The target is the gamma-butyrobetaine hydroxylase-like N-terminal domain-containing protein from an Acidobacteriota bacterium.

Target sequence: MKPARIEIFPSGELGIVWEDGHESFYPGKDLRCQCRCALCVDEATGRKILDDARVPGDVRPARADPVGNYGINIAFSDGHSTGIYANRWLREHCPCGGPH

Starting minibinder sequence: GTQLTVEEDKNGETRTIIIRDGNGVEILRETVLASDFPEDAVEFFYRAAKTRSPEEVKALLKNYIRVFIQ

Co-folded model of the target and the binder:
């Protein structure tokens, strides 16, 4: 499933309108704390390096750029910009509480 | 700044992405199938190289490979 539109809201969420019309809204701190890049997760062991308690509670997406046909690079207000989130992962982890 | 080069092999089957620091020193080299690194990805990384540090671009490429190729 591919995003049709990606928006950043003043309230601090990343919004995605999917090609099937479903809408997803991701709180910025949740996305930031789930980043799987090499700065947040140890490449060799797979263990989380990022300490969620050190992430500002008001962290928010600052920029979202598509990468290839499969994912989104999200830069955050805390200066972290190396996270890449697969479209499939984002759809599967939509916080709406509905079927995905 | 960050120097990024994307080379295709003779038949267009693979792409080699090379990242160099501002002194021209190679810090990462990755060869992937061209189908795994489409033109939209090439464009993203060229834009990233214009604005982001060499270590940031390296981390982005390693993350791209982790998420989509491995």
């Amino acid at each position: 499933m591919k995003p049709a539109r990606i928006e950043i809201f003043p309230s601090g969420e990343l919004g995605i309108v999917w090609e099937d019309g479903h809408e997803s809204f991701y709180p910025g701190k949740d996305l930031r704390c789930q980043c799987r890049c090499a700065l947040c997760v140890d490449e060799a062991t797979g263990r989380k390096i990022l300490d969620d308690a050190r992430v500002p509670g008001d962290v928010r997406p600052a920029r979202a750029d598509p990468v290839g046909n499969y994912g989104i690079n999200i830069a955050f207000s805390d200066g972290h910009s190396t996270g890449i989130y697969a479209n499939r992962w984002l759809r599967e982890h939509c916080p709406c509480g509905g079927p995905h | 700044g960050t120097q990024l080069t994307v080379e295709e092999d003779k038949n267009g089957e693979t792409r080699t992405i090379i990242i160099r620091d501002g002194n021209g020193v190679e810090i990462l080299r990755e060869t992937v199938l061209a189908s795994d690194f489409p033109e939209d990805a090439v464009e993203f990384f060229y834009r990233a190289a214009k604005t982001r540090s060499p270590e940031e671009v390296k981390a982005l490429l390693k993350n791209y490979i982790r998420v989509f190729i491995q």

All structures and effects of sequence changes here are computed predictions, not measurements.

Will K62R let the binder engage the target more strongly? No, it is predicted to engage about as strongly. K62, in the binder's second helix, forms a salt bridge with target E43, and arginine keeps both the positive charge and the bridge. Either basic side chain seems to serve. The starting binder remains the parent sequence, the best so far and the one on which edits are made.

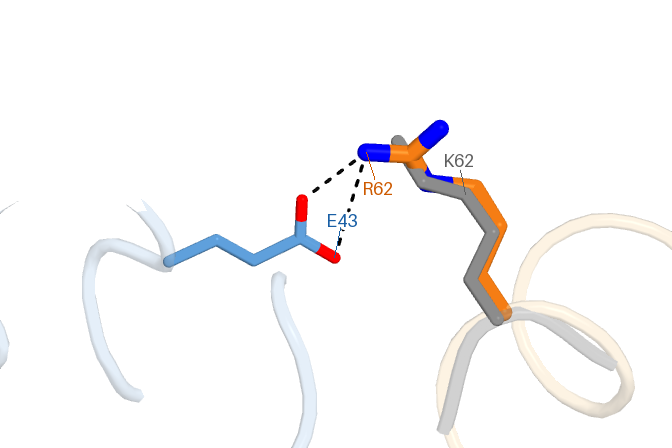
K62R beside target E43, with the old side chain in gray, the new one in orange and the target in blue. Only one of the repeated predictions is pictured each time, with dashes for its possible hydrogen bonds; some don't hold up in repeat predictions, and the text doesn't count them.

What's the verdict on L60A+R66K? Unfavourable, with weaker predicted binding. In the parent's second helix, L60 rests against target T82 and I84, while R66 hydrogen-bonds to the backbone of target R36 and contacts E43. The edited binder cannot be placed reliably. Alanine offers less nonpolar surface and lysine fewer hydrogen-bonding options, so either edit could be responsible.

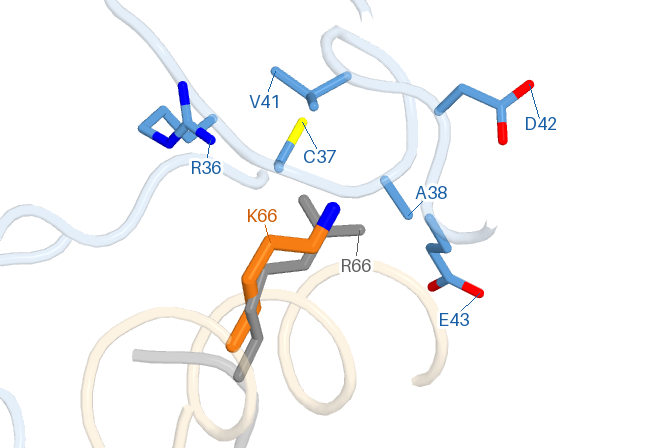
R66K with target R36, C37, A38 and E43.

Does Y64F compromise recognition of the target? No, predicted recognition is essentially unaffected. Without its hydroxyl, this second-helix ring still touches target V67 and trades target I84 for Y70. The hydroxyl appears dispensable, but removing it brings no advantage, and the parent sequence keeps Y64.

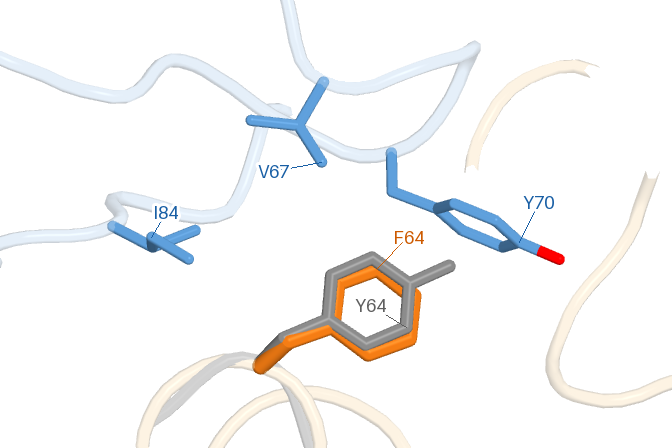
Y64F among target V67, Y70 and I84.

Will P38T strengthen the binder's hold on the target? No, the modelled hold is about the same. The loop proline only grazes target G68, and threonine only grazes target Y70. With so little contact either way, there is probably little to gain or lose, and P38 stays.

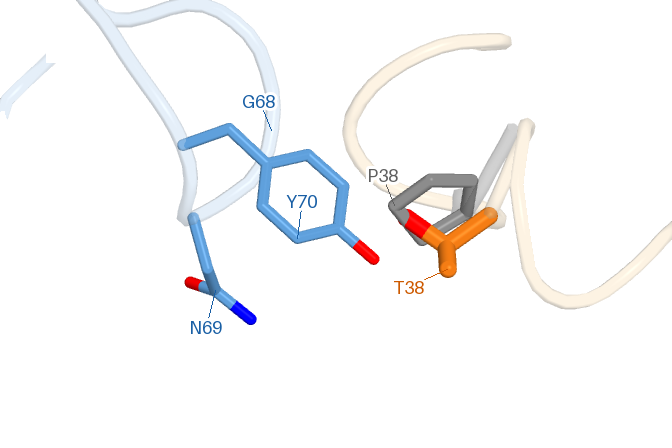
P38T near target G68, N69 and Y70.

What's the verdict on L60F? Unfavourable: binding is expected to weaken. Leucine's contacts with target T82 and I84 belong to a well-defined complex, whereas the phenylalanine design has no dependable placement. Both side chains are hydrophobic, so the trouble may be fitting a larger, rigid ring into this space.

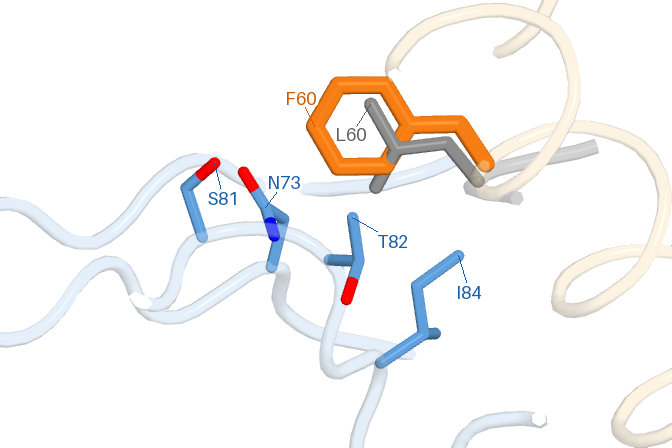
L60F with target N73, S81, T82 and I84.

Does F44D+V67E compromise recognition of the target? Yes, predicted recognition suffers, and the binding arrangement becomes uncertain. In the parent sequence, first-helix F44 lies against target D65, V67 and N73, and the binder's own V67, in the second helix, touches target A86. Both edits put negative charge where nonpolar side chains made contact, and D44 might also repel target D65. Their effects cannot be separated here.

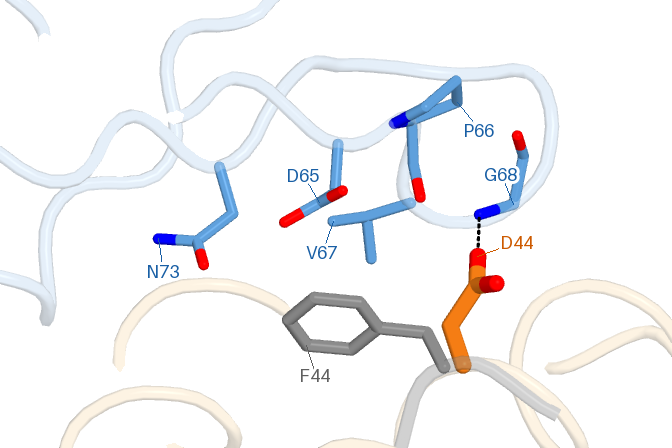
F44D facing target D65, V67 and N73.

Will A41L let the binder engage more strongly? No, about as strongly in the prediction. In the first helix, alanine scarcely reaches target G68, while leucine extends to target V67 and Y70. However, binder F44 loses target D65, binder Y64 loses target I84, and binder V67 loses target A86. The gains and losses may cancel, and the edit is not kept.

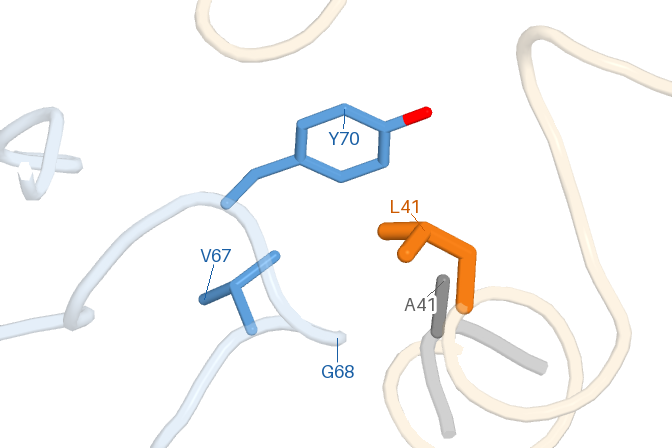
A41L beside target V67, G68 and Y70.

What's the verdict on F44S+F68N? Strongly unfavourable, with much weaker predicted binding. Alongside F44's contacts, the parent sequence has F68, in the second helix, against target Y70, G71, I84 and A86. With small polar side chains in place of both rings, no convincing complex emerges. Losing hydrophobic surface from both helices at once is a likely reason.

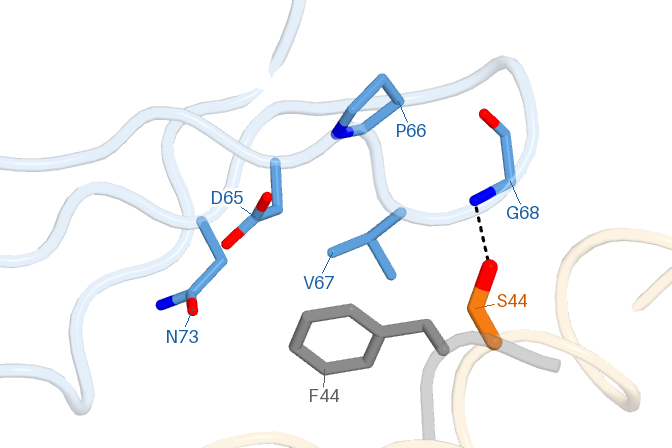
F44S with target D65, V67 and N73.

Does L60Q+F68W compromise recognition? Yes, computed recognition is poorer, and the binder's position is too uncertain to read new contacts. Glutamine brings a polar amide to where leucine met target T82 and I84. Tryptophan needs more room than phenylalanine between target Y70, I84 and A86. Either change could disturb the fit.

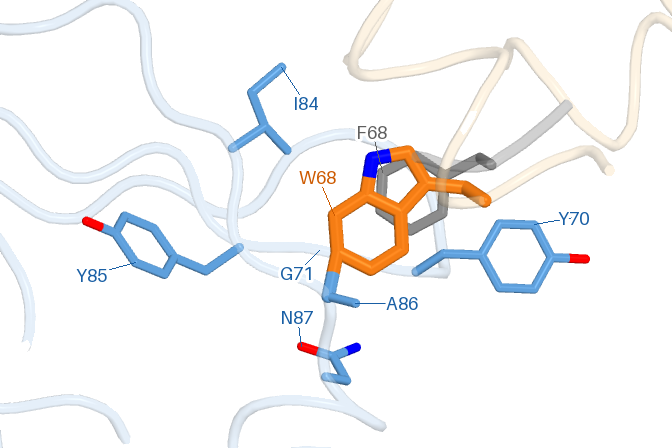
F68W among target Y70, G71, I84 and A86.

Will N63T+V67L let the binder engage the target more strongly? Yes, far more strongly, according to the prediction. Both edits lie in the second helix. T63 keeps asparagine's contacts with target C37 and I84, but hydrogen-bonds to the backbone of target A38 instead of T82. Binder L67 meets target I84, where valine met A86.

Elsewhere, new hydrogen bonds join the backbone of binder S35 to target Y70, and binder D40 to the backbone of target N69. A compact hydrogen-bonding residue and a longer hydrophobic one may together seat the binder better, though neither can be credited alone. This design becomes the parent sequence.

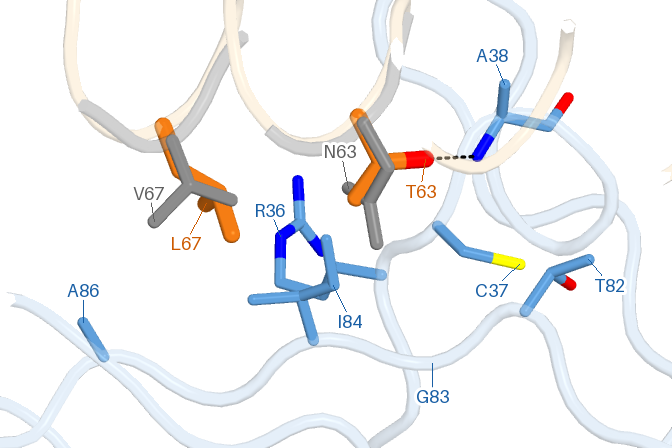
N63T+V67L with target C37, A38, T82, I84 and A86.

What's the verdict on F68N alone? Unfavourable, with weaker modelled binding. Phenylalanine spans target Y70, I84 and A86, while asparagine retains only Y70. Neighbouring binder L67 also loses target I84, and binder D40 loses its hydrogen bond to target N69. The ring seems both to cover a hydrophobic patch and to support other contacts, and F68 stays.

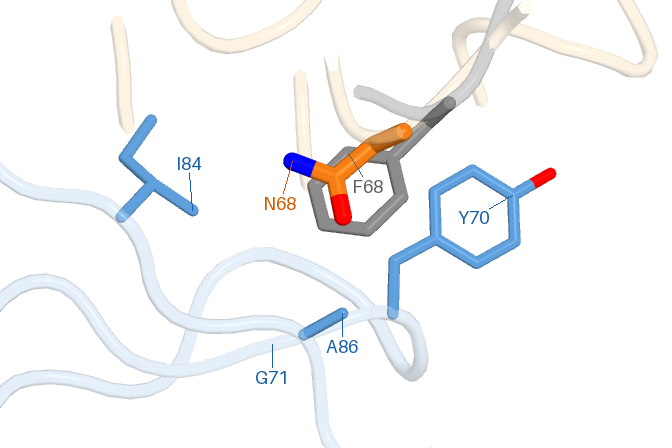
F68N beside target Y70, G71, I84 and A86.

Does L60F+R66K compromise recognition of the target? Yes, severely in the prediction, which yields no reliable bound arrangement. In the parent sequence, L60 contacts target T82 and I84, and R66 hydrogen-bonds to the backbone of target R36 and C37. Lysine may struggle to reproduce those bonds, but L60F is already unfavourable alone in the starting binder, so the share due to R66K is unknown.

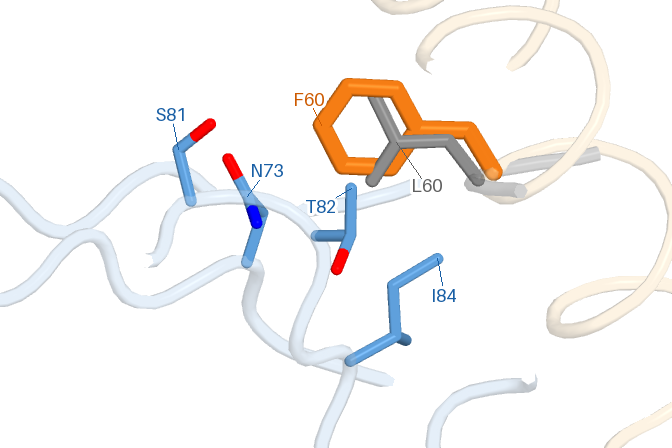
L60F near target N73, S81, T82 and I84.

Will A59V tighten the binder's engagement? Yes, it is predicted to engage more strongly. Alanine and valine at this second-helix position both touch target L39 and T82. Valine's extra methyl groups may fill that space more fully, although the unchanged partners do not establish the cause. Binder D40 loses its hydrogen bond to target N69, suggesting that this bond is not essential. V59 joins the parent sequence.

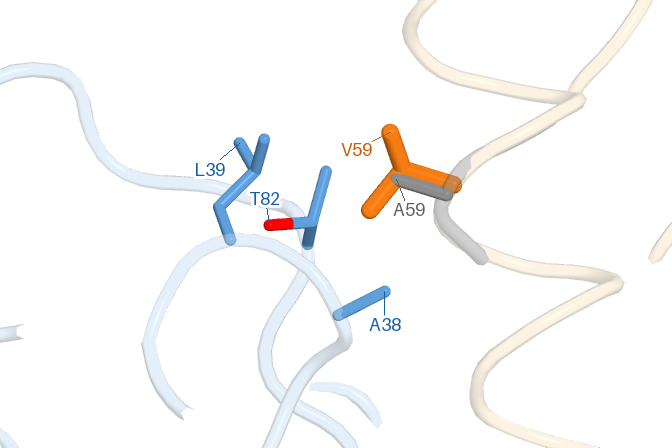
A59V against target A38, L39 and T82.

What's the verdict on F44E? Strongly unfavourable: predicted binding is much weaker. The ring's contacts with target D65, V67 and N73 give way to glancing contacts with target P66, V67 and G68. The binder's loop also loses its backbone hydrogen bond to target Y70 and its contact with target G68. This single edit shows that position 44 matters, probably because a carboxylate is a poor partner for the target's nonpolar V67 and acidic D65.

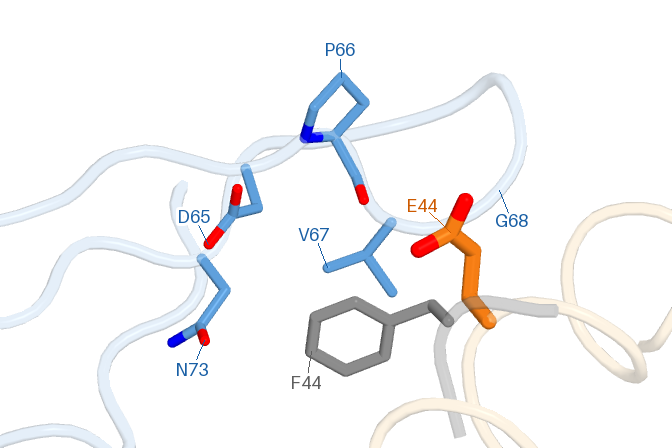
F44E with target D65, P66, V67, G68 and N73.

Does S35L+R52Y compromise recognition? No, modelled recognition is about the same. Both positions are in binder loops. L35 only brushes target Y70, without the backbone hydrogen bond that S35 made. Y52 rests on target S81, giving up arginine's hydrogen bonds to target N73 and the S81 backbone, but also removing a positive charge close to target R63. Relief of that repulsion may offset the lost bonds. Neither edit is carried forward.

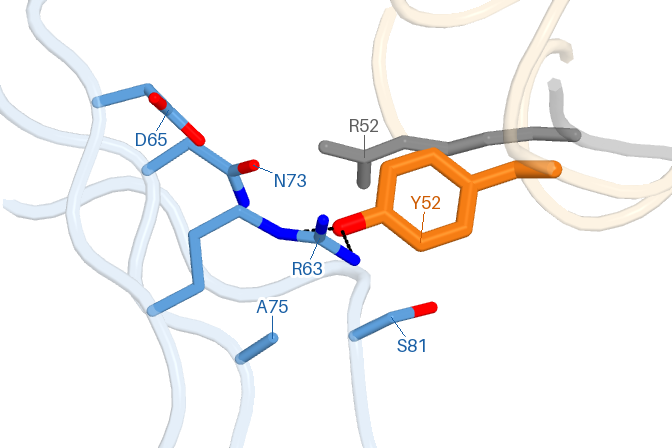
R52Y near target R63, N73 and S81.

Will R52M+Y64I let the binder engage the target more strongly? Yes, stronger engagement is predicted. M52 lies against target S81, shedding arginine's hydrogen bonds along with its like charge near target R63. I64 keeps tyrosine's contacts with target V67 and Y70 and adds I84. The backbone hydrogen bond to target Y70 shifts from binder S35 to D36, and binder A41 now touches that ring as binder P38 loses contact.

Less repulsion and a closer aliphatic fit are both plausible contributors. The design containing R52Y also removes the charge, yet gains nothing, so charge relief cannot be assumed to explain the result. Both edits enter the parent sequence.

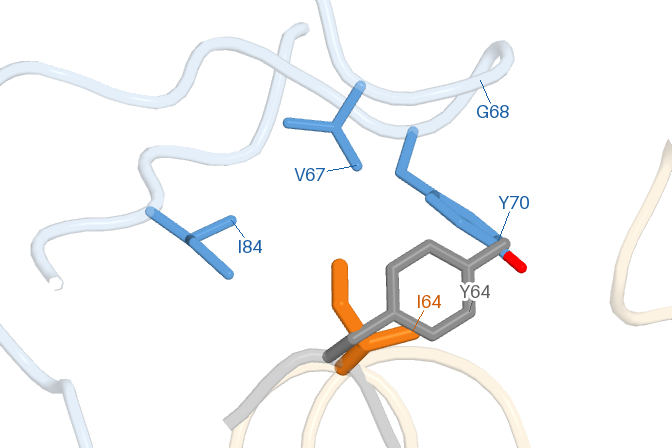
Y64I among target V67, Y70 and I84.

What's the verdict on A41V? Favourable: predicted binding improves. Valine keeps alanine's contact with target Y70 and adds target V67, with no contacts lost elsewhere. Leucine reaches the same pair in the starting binder but at the cost of other contacts. The smaller valine may fit more easily, though the two edits are made on different parents. V41 is carried forward.

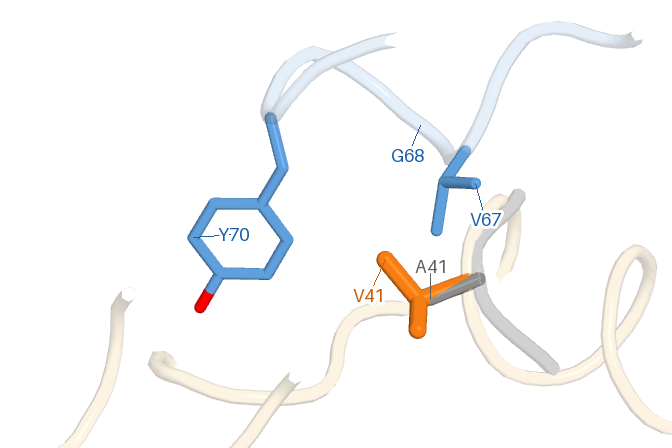
A41V beside target V67, G68 and Y70.

Does L60Y+F68R compromise recognition of the target? Yes, predicted recognition is far poorer, with no trustworthy placement of the binder. Tyrosine adds bulk and a hydroxyl where L60 meets target T82 and I84. Arginine adds charge where F68 covers target Y70, I84 and A86. Crowding and the cost of burying a charge could both contribute, and neither edit is kept.

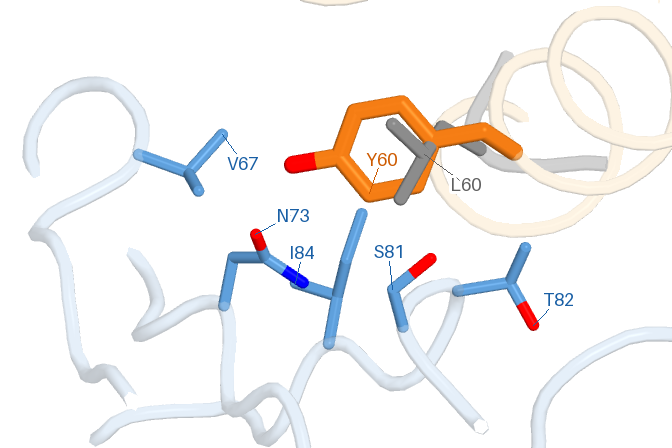
L60Y with target V67, N73, S81, T82 and I84.

The best design overall carries A41V+R52M+A59V+N63T+Y64I+V67L. Its modelled interface is confident, and its predicted binding is far better than that of the starting binder.

Final sequence: GTQLTVEEDKNGETRTIIIRDGNGVEILRETVLASDFPEDVVEFFYRAAKTMSPEEVKVLLKTIIRLFIQ

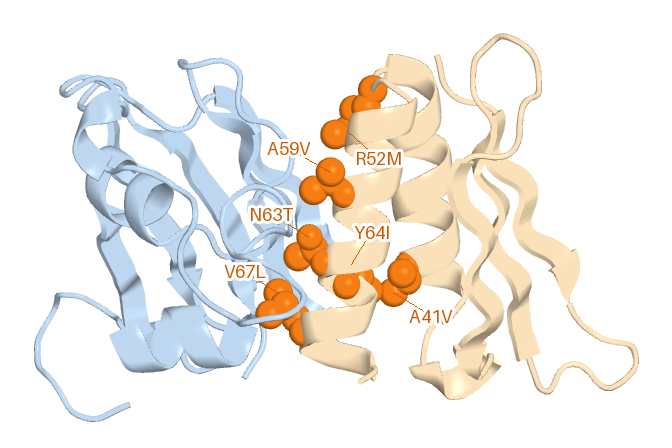
The whole final complex, with the target in pale blue, the binder in pale orange and the side chains that differ from the start as orange spheres.

What does this target want from a binder? The predictions favour closely fitted hydrophobic side chains over target V67, Y70, T82, I84 and A86. The binder's first helix supplies a phenylalanine at 44 and a small branched valine at 41. Its second helix supplies valine at 59, beside target L39 and T82, leucine at 60 and phenylalanine at 68. Binder I64 and L67 join L60 and F68 around target I84, although each is favoured only as part of a paired edit.

Around that core, the favoured design makes polar contacts, several of them to the target's backbone. Binder T63 hydrogen-bonds to the backbone of target A38, and binder R66 to that of target R36 and V41. Binder E56 hydrogen-bonds to target S81, and a basic residue at binder position 62, either lysine or arginine, pairs with target E43. At position 52, near target R63, the best design has an uncharged methionine, introduced together with I64.

The predictions argue against negative charge at binder position 44, a small polar residue at 68 and an aromatic ring at 60. Every design that replaces F44, L60 or F68 fares worse, though many of those carry a second edit. Designs with loop edits at 35 or 38 change little. The clearest single-edit gains in predicted binding come from modest growth, alanine to valine at 41 and 59, where the binder already touches the target.